# Reading an antibody interface, one change at a time

The target is a hotdog fold thioesterase from Alphaproteobacteria; the sequence shown may be one domain of it.

Target sequence: MSRIADGRFPQPPMAGMLGFHLVEVGYGTALFEGVAGPAHLNALGGVHGGFALALVDSACGCAGHSTLAAGEAYTTVETKANLTRPIPTDGTPVQCTGTVVTRGRKLIVVEAKLTLPDGKVAAVGTSTLIVL

Starting antibody Fv, each chain numbered sequentially as shown: VH: QVQLTESGPGLVAPSQSLSITCTVSGFSPTFYIDHWVRQPPGKGLEWLVVITSNGSKFYNSALKSRLSISKDNSKSQVFLKMNSLQTDDTAMYYCARHYFAMYWGQGTTLTVSS VL: DIELTQSPATLSVTPGDSVSLSCRASQSVYIFLHWYQQKSHESPRLLIKYATFLESGIPSRFSGSGSGTDFTLSINSVETEDFGMYFCQQSWDLPYTFGGGTKLEIK

Predicted complex (target, then binder):
């Protein structure tokens, strides 16, 4: 059920399976929180880059979605993330904020930042959405 | 270090109103979720109301008609009001702030008695 | 709102016993479930975060398991300081709700 009327979006169904959830939505902004564990490791013993990329994609998509008028839809054209710091696997959560940079008629450009509890940045990213 | 301190009236007569202030210190981030939770003597924790950093509010549906929440960001304070108090509102009242982890206040006791 | 049901309400044990406390959610909260201990006259103390992760400074005799709707807090070889109340809390979706608690008491 949608919670748009009270400033909330429904939790994305895939998010729980990937270990993150939507915390807060504003106009052109979204905040996700996630925690990585042993199931998120890559073959080299670090957190798989896909975890960070999925968080960036989700935060950007939700932030862009929050700017849509009634009847508008969107799709993601591109999501990119630069991984700048290891993500913990000890139950320390991370947060990912998405912020719309440009809300054009057809294109929405969104940036995202993944942060650790000490404020250090573990990933930065961008996403381009197209209004349908 | 993050600290939360509740300040309230202690003893209130039935039918009157409760006002409790939560003061937060040692906290710099802008993204957080504030909670008010109560605990009647010998019972479990009952959430009352939540306010997010962007001002969205969520109320316990059984108590919604009697509750209000507000905040003053310049003073780092969160305010709980509860009207039409009854004796079964007697409880320890906690504020808590979520930012990566849940930070709890010490609580303040409210006794509703004539 | 997501309802958390804890069982049993009271668990009477002798120090040295191993015990398990249950928390069931009314819908999936995935891994977003936490366990707290509360002793008399104190605020809750986090024991287990995200279903299975032990909080720093908590003894290793505490462990958590489960995901989705069914969660368990286990205490291996209960010590005298472990008696008190235990609560689960979900952080999957607002409002972040609590279970009714389990009282762990000396037999």
């Amino acid at each position: 059920m949608s919670r748009i009327a009270d400033g909330r979006f429904p939790q994305p169904p895939m998010a729980g399976m990937l270990g993150f959830h939507l915390v807060e939505v504003g106009y052109g902004t979204a905040l996700f929180e996630g925690v990585a564990g042993p199931a998120h490791l890559n073959a080299l013993g670090g957190v798989h880059g896909g975890f960070a990329l999925a968080l960036v994609d989700s935060a950007c998509g939700c932030a862009g979605h929050s700017t849509l008028a009634a009847g508008e839809a969107y799709t993601t054209v591109e999501t990119k993330a630069n991984l700048t710091r290891p993500i913990p696997t000890d139950g320390t959560p991370v947060q990912c904020t998405g912020t719309v940079v440009t809300r054009g008629r057809k294109l929405i450009v969104v940036e995202a930042k993944l942060t650790l509890p000490d404020g250090k940045v573990a990933a930065v990213g961008t996403s381009t959405l197209i209004v349908l | 270090q993050v600290q939360l301190t509740e300040s309230g009236p202690g003893l209130v007569a039935p039918s009157q109103s409760l006002s409790i202030t939560c003061t937060v210190s040692g906290f710099s981030p802008t993204f957080y979720i504030d909670h008010w939770v109560r605990q009647p003597p010998g019972k479990g924790l009952e959430w009352l109301v939540v306010i997010t950093s962007n001002g969205s509010k969520f109320y316990n549906s059984a108590l919604k008609s009697r509750l209000s929440i507000s905040k003053d960001n310049s003073k780092s304070q969160v305010f709980l009001k509860m009207n039409s108090l009854q004796t079964d509102d007697t409880a320890m009242y906690y504020c808590a702030r979520h930012y990566f982890a849940m930070y709890w206040g010490q609580g303040t006791t409210l006794t509703v008695s004539s | 709102d997501i309802e958390l049901t804890q069982s049993p309400a009271t668990l009477s044990v002798t120090p040295g016993d191993s015990v398990s406390l249950s928390c069931r959610a009314s819908q999936s909260v995935y891994i977003f479930l936490h366990w707290y201990q509360q002793k008399s006259h104190e605020s809750p103390r986090l024991l287990i975060k995200y279903a299975t992760f032990l909080e720093s400074g908590i003894p290793s005799r505490f462990s958590g398991s489960g995901s989705g709707t069914d969660f368990t807090l286990s205490i291996n070889s209960v010590e005298t300081e472990d008696f008190g109340m235990y609560f689960c809390q979900q952080s999957w979706d607002l409002p972040y709700t609590f279970g009714g608690g389990t009282k762990l008491e000396i037999k």

Every structure and every binding outcome below is computed, not measured.

## 1. H:N54Q + L:F32L + L:L94W

The template is the best design so far, here the starting one. In CDR-H2, H:N54 hydrogen-bonds target E24 through both backbone and side chain, packs against it, and reaches the backbone of target V25 with its side chain. L:F32 in CDR-L1 packs on target G19, F20 and H21. L:L94 in CDR-L3 only grazes target R3 and V23. What is the effect of H:N54Q + L:F32L + L:L94W on binding to the target?

Prediction: binding suffers badly, and the template stays. H:Q54 keeps its backbone bond and packing at E24 but loses both side-chain bonds. L:L32 touches only H21, L:W94 just grazes R8, and L:S91 and L:W92 lose their backbone bonds to H21. H:F58 gains packing on G7. Lost polar and aromatic contacts probably both matter, but the changes came together.

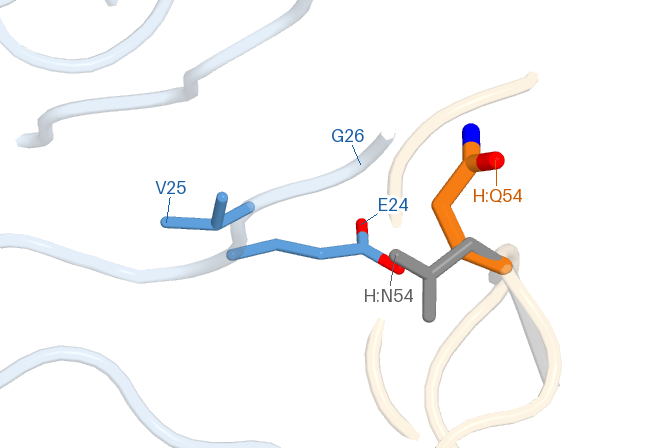
H:N54Q beside target E24, V25 and G26, with the old side chain gray, the new one orange and the target's residues blue. In every panel, a dashed line is a polar contact in that particular model; the discussion ignores those that don't recur across predictions.

## 2. H:N54I + H:F100N

H:N54 holds target E24 and V25 as before. H:F100, in CDR-H3, packs on a largely hydrophobic patch of the target: P93, V94, Q95, L116 and P117. Is H:N54I + H:F100N likely to strengthen binding?

Prediction: no, it is probably neutral, and the template stays. H:I54 still packs on E24 but makes no hydrogen bonds, while H:N100 keeps only P93. H:F31 and H:I33 also lose their packing on T97 and V23, and L:Y50 gains packing on E33. So many losses would suggest a penalty; the contacts do not explain its absence.

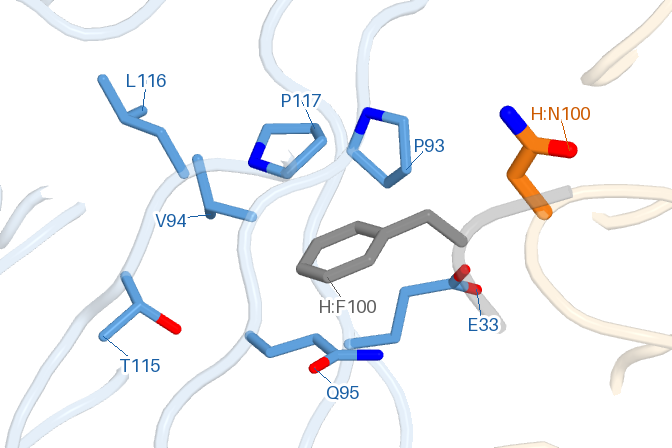
H:F100N beside target E33, P93, V94, Q95, T115, L116 and P117.

## 3. H:F31N + H:S56A + L:L94N

H:F31 in CDR-H1 packs on target L31 and T97. H:S56 in CDR-H2 has no steady contact, and L:L94 grazes R3 and V23. For a short report: what is the expected effect of H:F31N + H:S56A + L:L94N on binding?

Prediction: it is expected to enhance binding, so this candidate becomes the template. H:N31 gives up the packing and hydrogen-bonds target Q95. H:A56 grazes D6 and G7, and L:N94 grazes V23. A plausible reason is that a polar side chain suits polar Q95, though the gain belongs to the three changes jointly.

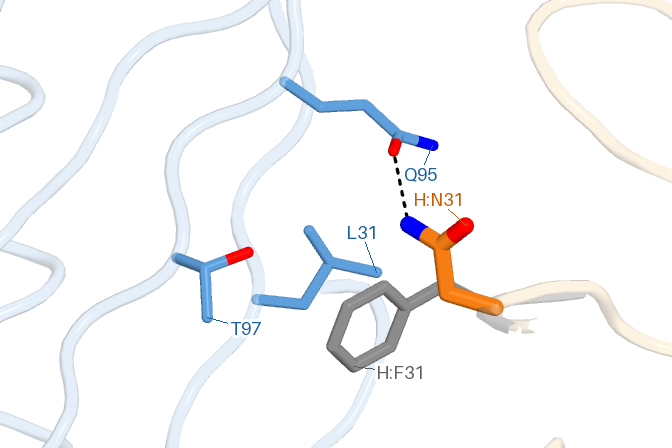
H:F31N beside target L31, Q95 and T97.

## 4. H:F100S + L:K49N

H:F100 still covers target P93, V94, Q95, L116 and P117. L:K49, a framework residue beside CDR-L2, packs on target G91. Is binding preserved in the H:F100S + L:K49N variant?

Prediction: no, it is strongly reduced, and the template stays. H:S100 keeps only P93 and P117, and L:N49 merely grazes G91, while L:F53 gains packing on V35. The small serine probably leaves much of the hydrophobic patch uncovered. That cannot be the whole story, since H:N100 also covered little and came out neutral alongside H:N54I.

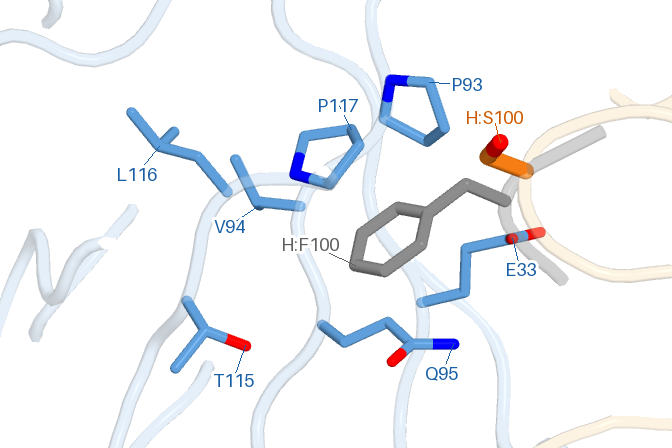
H:F100S beside target E33, P93, V94, Q95, T115, L116 and P117.

## 5. H:F100I + L:F53L + L:W92F

H:F100 sits on the same patch. L:F53 in CDR-L2 packs on target D90 and G91. L:W92 in CDR-L3 packs on Q11, G16 and H21, with backbone hydrogen bonds to Q11 and H21. Does H:F100I + L:F53L + L:W92F compromise binding relative to the template?

Prediction: yes, severely, and the template stays. H:I100 keeps P93 and P117, and L:L53 keeps only G91. L:F92 retains every contact of the tryptophan. Elsewhere, H:N54 loses a side-chain bond to E24, H:H98 loses its bond to E33, and L:Y50 loses packing on P93. Smaller, non-aromatic side chains at H:100 and L:53 may be part of the cause, but the trial does not separate them.

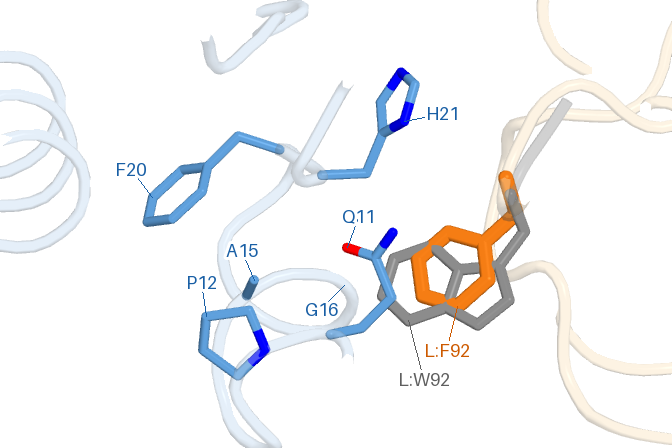
L:W92F beside target Q11, P12, A15, G16, F20 and H21.

## 6. L:F32K + L:Y50V

L:F32 packs on target G19, F20 and H21. L:Y50, in CDR-L2, hydrogen-bonds target E33 and packs on V35 and P93. What is the effect of L:F32K + L:Y50V on binding to the target?

Prediction: binding suffers greatly, and the template stays. The model no longer places this candidate reliably, so no new contacts can be read. Lysine lacks the aromatic ring at L:32, and valine cannot make the side-chain hydrogen bond at L:50. Either loss could contribute.

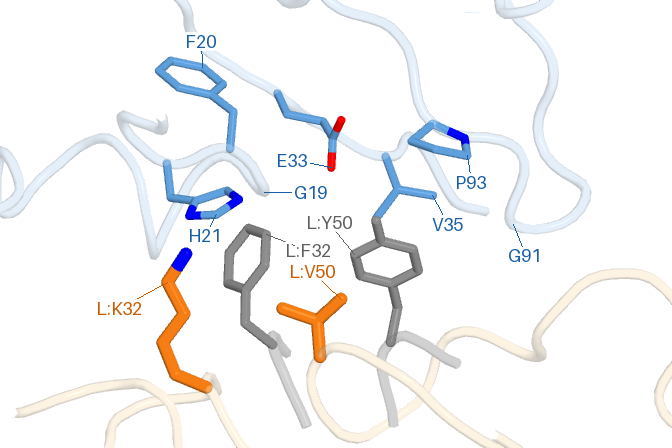
L:F32K and L:Y50V, laid onto the earlier design's pose, beside target G19, F20, H21, E33, V35, G91 and P93.

## 7. H:N54D + L:I31V + L:K49R

H:N54 bonds and packs at target E24 and bonds the backbone of V25. L:I31 in CDR-L1 grazes G19 and V35, and L:K49 packs on G91. Is H:N54D + L:I31V + L:K49R likely to strengthen binding?

Prediction: no, it probably weakens it, and the template stays. H:D54 keeps none of asparagine's listed contacts and puts a negative charge near negative E24. L:V31 grazes only V35, and L:R49 still packs on G91. Charge repulsion at E24 is the likeliest reason, though not an isolated one.

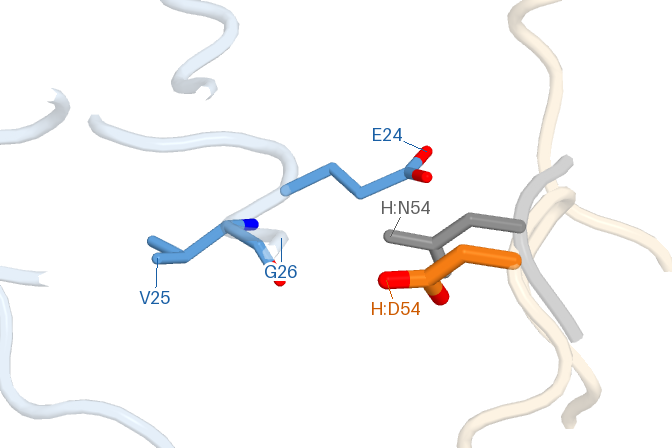
H:N54D beside target E24, V25 and G26.

## 8. H:I33V + L:F53K

H:I33 in CDR-H1 packs on target V23, and L:F53 packs on target D90 and G91. In brief, what is the expected effect of H:I33V + L:F53K on binding?

Prediction: it is expected to diminish binding, and the template stays. H:V33 only grazes V23. L:K53 keeps the packing and adds a side-chain hydrogen bond to the backbone of D90, yet H:N31 loses its bond to Q95 and L:K49 its packing on G91. Valine's smaller size fits the weaker contact with V23; the share owed to lysine is unclear.

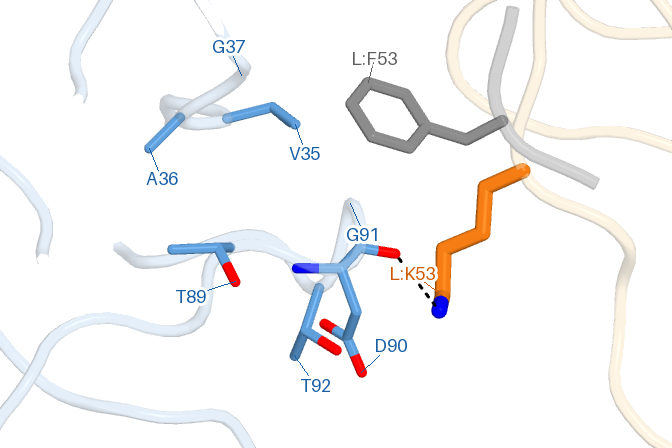
L:F53K beside target V35, A36, G37, T89, D90, G91 and T92.

## 9. H:Y99H + L:S91E

H:Y99 in CDR-H3 grazes target Q95 and P117. L:S91 in CDR-L3 makes a backbone hydrogen bond to target H21. Is binding preserved in the H:Y99H + L:S91E variant?

Prediction: yes, essentially preserved, though with no gain, so the template stays. H:H99 grazes Q95 alone. L:E91 keeps the backbone bond and adds packing on H21, but brings a negative charge near target E33, and H:H98 loses its bond to E33. The gain at H21 and the losses around E33 may roughly cancel.

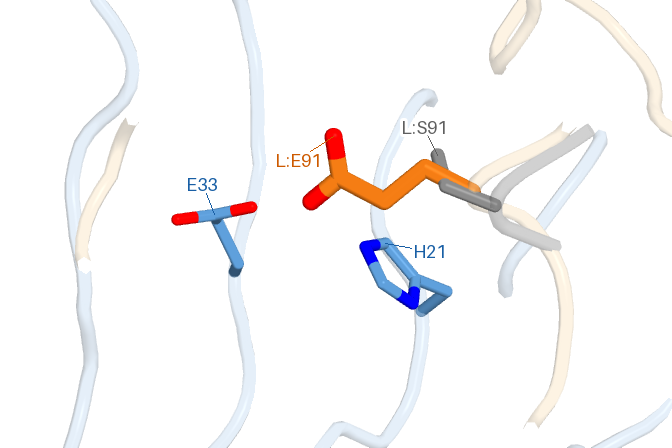
L:S91E beside target H21 and E33.

## 10. H:I33W + H:F100Y + L:F53I

H:I33 packs on target V23, H:F100 on P93, V94, Q95, L116 and P117, and L:F53 on D90 and G91. Does H:I33W + H:F100Y + L:F53I compromise binding relative to the template?

Prediction: yes, by a wide margin, and the template stays. H:W33 keeps V23 and gains a hydrogen bond to E24, while H:N31 adds packing on L31. H:Y100 gains E33 but loses V94 and L116, and L:I53 keeps only G91. H:H98 loses its bond to E33, and L:K49 its packing on G91. Tyrosine's added polarity may suit the hydrophobic patch less well, but three changes share the result.

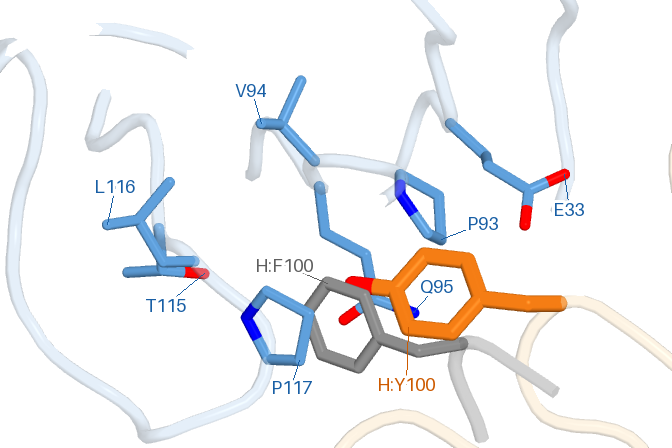
H:F100Y beside target E33, P93, V94, Q95, T115, L116 and P117.

## 11. L:T52I + L:E55D

Both residues lie in CDR-L2, and neither L:T52 nor L:E55 has a steady contact with the target. What is the effect of L:T52I + L:E55D on binding to the target?

Prediction: binding improves, and this candidate becomes the template. L:I52 now packs on target P38, while L:D55 still touches nothing steadily. Elsewhere, H:A56 packs on G7, L:I31 packs on G19, and L:D93 exchanges a hydrogen bond to Q11 for a salt bridge with R8. Isoleucine against proline is a sensible hydrophobic match and may explain part of the gain.

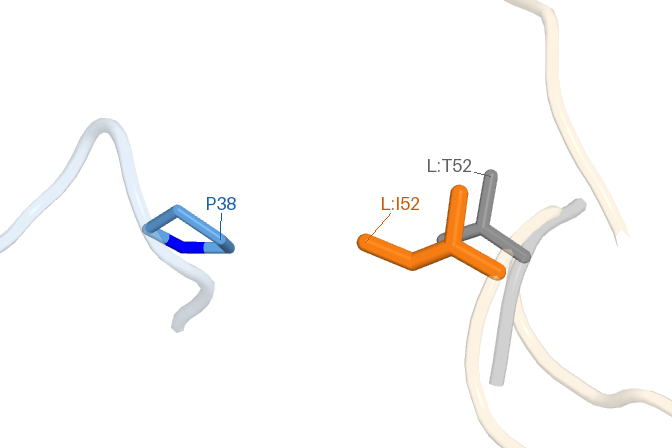
L:T52I beside target P38.

## 12. H:F58Q + H:H98K + L:I52K

H:F58 in CDR-H2 packs on target R8, H:H98 in CDR-H3 hydrogen-bonds E33, and L:I52 packs on P38. Is H:F58Q + H:H98K + L:I52K likely to strengthen binding?

Prediction: no, it is probably neutral, and the template stays. H:Q58 has no steady contact and L:K52 only grazes P38, but H:K98 forms a salt bridge with E33. The packing of H:A56 on G7 and of L:I31 on G19 disappears, and L:D93 returns from R8 to Q11. The new pairing of opposite charges may offset the lost packing.

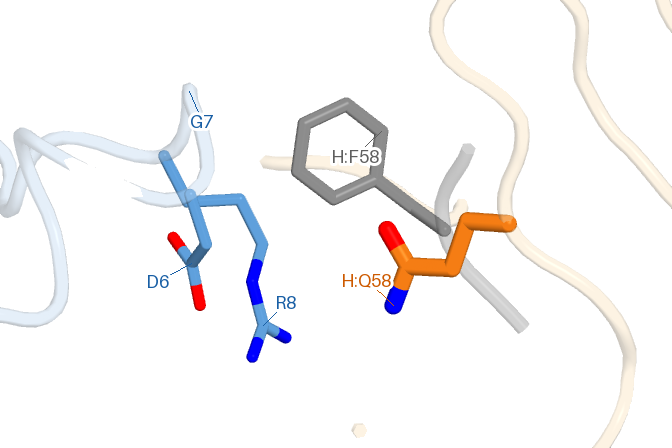
H:F58Q beside target D6, G7 and R8.

## 13. H:Y99V + L:I31H

H:Y99 grazes target Q95, and L:I31 packs on target G19. A short answer, please: what is the expected effect of H:Y99V + L:I31H on binding?

Prediction: it is expected to diminish binding sharply, and the template stays. Neither H:V99 nor L:H31 holds a steady contact. H:N31 loses its bond to Q95, H:S53 its backbone bond to E24, and H:A56 its packing on G7; L:D93 gains a bond to Q11. More polar histidine may suit the L:31 site poorly, but the direct losses look small for so large a drop.

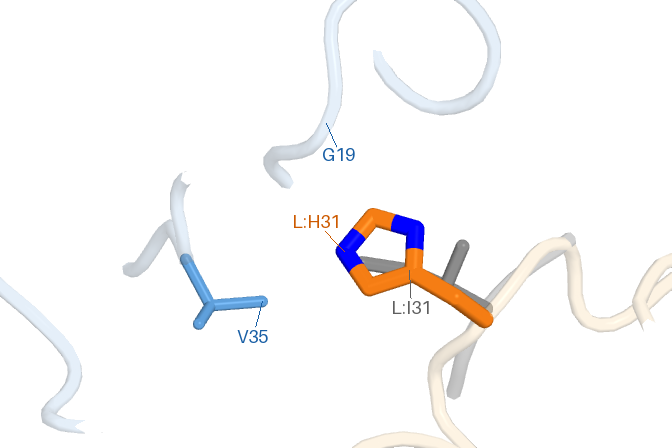
L:I31H beside target G19 and V35.

## 14. L:F32Y + L:Y50D + L:S91E

L:F32 packs on target G19, F20 and H21. L:Y50 bonds E33 and packs on V35 and P93. L:S91 bonds H21 through its backbone. Is binding preserved in the L:F32Y + L:Y50D + L:S91E variant?

Prediction: no, it is greatly reduced, and the template stays. Again the model gives no dependable placement, so new contacts cannot be described. Aspartate at L:50 would put a negative charge where tyrosine had bonded negative E33, a likely problem, though not one tested alone.

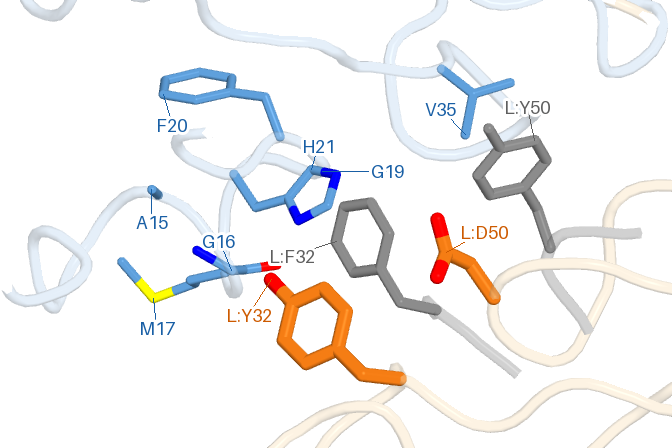
L:F32Y and L:Y50D, laid onto the earlier design's pose, beside target A15, G16, M17, G19, F20, H21 and V35.

## 15. H:S28T + L:F53Y + L:P95R

H:S28 in CDR-H1 and L:P95 in CDR-L3 have no steady contact. L:F53 packs on target D90 and G91. Does H:S28T + L:F53Y + L:P95R compromise binding relative to the template?

Prediction: no, it is an improvement, and this candidate becomes the template. L:Y53 packs on the same two residues, L:R95 grazes G7, and H:T28 still touches nothing steadily. H:A56 loses its packing on G7, and H:F58 its packing on R8. The contacts do not account for the gain; they show only that tyrosine keeps phenylalanine's place at L:53.

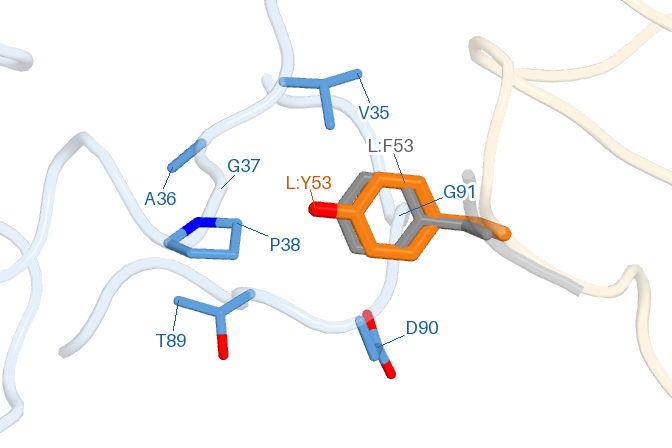
L:F53Y beside target V35, A36, G37, P38, T89, D90 and G91.

## 16. H:N54H + L:F32H + L:W92T

H:N54 bonds and packs at target E24 and bonds the backbone of V25. L:F32 packs on G19, F20 and H21. L:W92 packs on Q11, G16 and H21, with a backbone bond to H21. What is the effect of H:N54H + L:F32H + L:W92T on binding to the target?

Prediction: binding suffers heavily, and the template stays. H:H54 keeps its E24 contacts and adds G26, but loses V25. L:H32 loses G19, and L:T92 only grazes Q11 and H21. L:I31 also leaves G19. New contacts do appear: H:F58 packs on R8, and the side chains of L:Y53 and L:N94 bond the backbones of A36 and V23. They evidently do not compensate; small, non-aromatic threonine is a likely contributor.

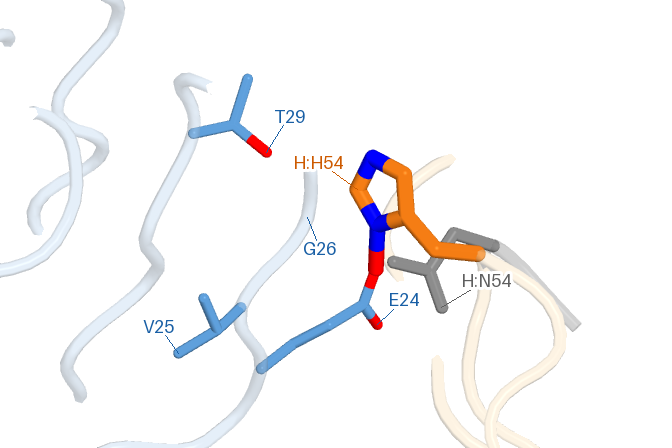
H:N54H beside target E24, V25, G26 and T29.

## 17. H:N54H + H:F100L + L:N94D

H:N54 has the same E24 and V25 contacts, H:F100 covers target P93, V94, Q95, L116 and P117, and L:N94 packs on F9. Is H:N54H + H:F100L + L:N94D likely to strengthen binding?

Prediction: no, it probably weakens it greatly, and the template stays. H:H54 again keeps E24 but not V25. H:L100 gains E33 while losing V94 and L116, and L:D94 has no steady contact. L:W92 loses its backbone bond to H21, despite a new H:T52 bond to E24 and new L:Y53 packing on V35. Leucine is hydrophobic but lacks the aromatic ring, which may matter here.

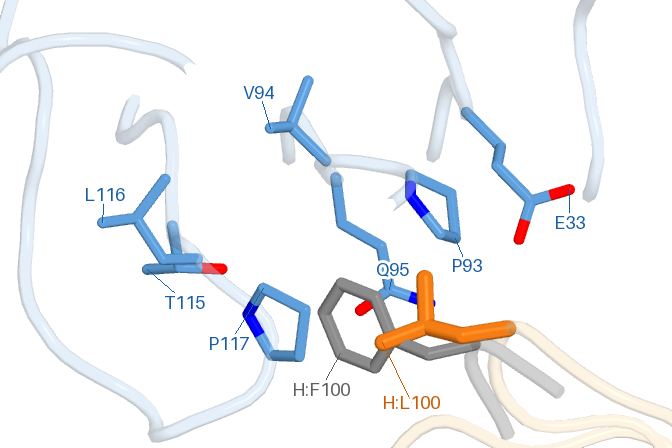
H:F100L beside target E33, P93, V94, Q95, T115, L116 and P117.

## The best design and what this target wants

The best design overall is the candidate from trial 15, predicted to bind far better than the start. It carries H:S28T, H:F31N, H:S56A, L:T52I, L:F53Y, L:E55D, L:L94N and L:P95R.

Final design: VH: QVQLTESGPGLVAPSQSLSITCTVSGFTPTNYIDHWVRQPPGKGLEWLVVITSNGAKFYNSALKSRLSISKDNSKSQVFLKMNSLQTDDTAMYYCARHYFAMYWGQGTTLTVSS VL: DIELTQSPATLSVTPGDSVSLSCRASQSVYIFLHWYQQKSHESPRLLIKYAIYLDSGIPSRFSGSGSGTDFTLSINSVETEDFGMYFCQQSWDNRYTFGGGTKLEIK

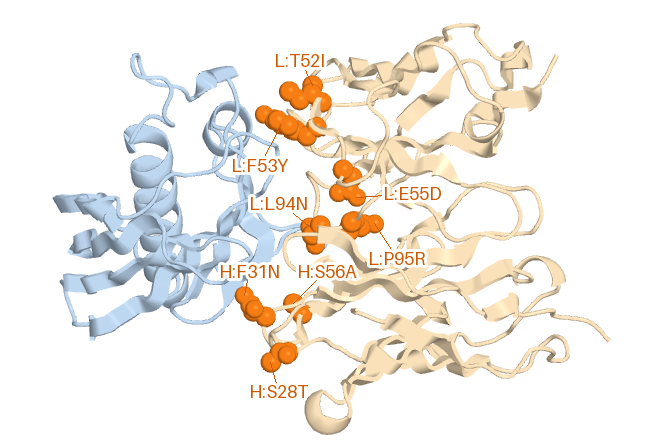
The whole final complex, target pale blue and binder pale orange, with side chains that differ from the start as orange spheres.

The predictions favor asparagine at H:54, where it reaches both E24 and V25. Glutamine, aspartate and histidine all appeared in losing candidates, and a negative charge beside E24 looks especially unwise. Isoleucine was neutral alongside H:F100N, so the site is not absolute. At H:100, phenylalanine covers the patch from P93 to P117 best; serine, isoleucine, tyrosine and leucine all came with large losses, though asparagine did not.

On the light chain, the predictions favor aromatic residues at L:32, L:50 and L:92, with L:Y50 also bonding E33. An aromatic at L:53 is favored too: tyrosine came with a gain, while leucine, isoleucine and lysine came with losses. Hydrophobic isoleucine suits L:52 beside P38, though lysine there was tolerated in a neutral combination. Asparagine at H:31 offers Q95 a polar partner, and H:98 seems to accept histidine or lysine facing E33.

What to avoid, on these predictions, is shrinking or charging the core aromatic positions, or adding negative charge near E24 and E33, although L:S91E was tolerated once. Almost all of this rests on changes made together, so each preference is a lead to test singly, not a settled rule.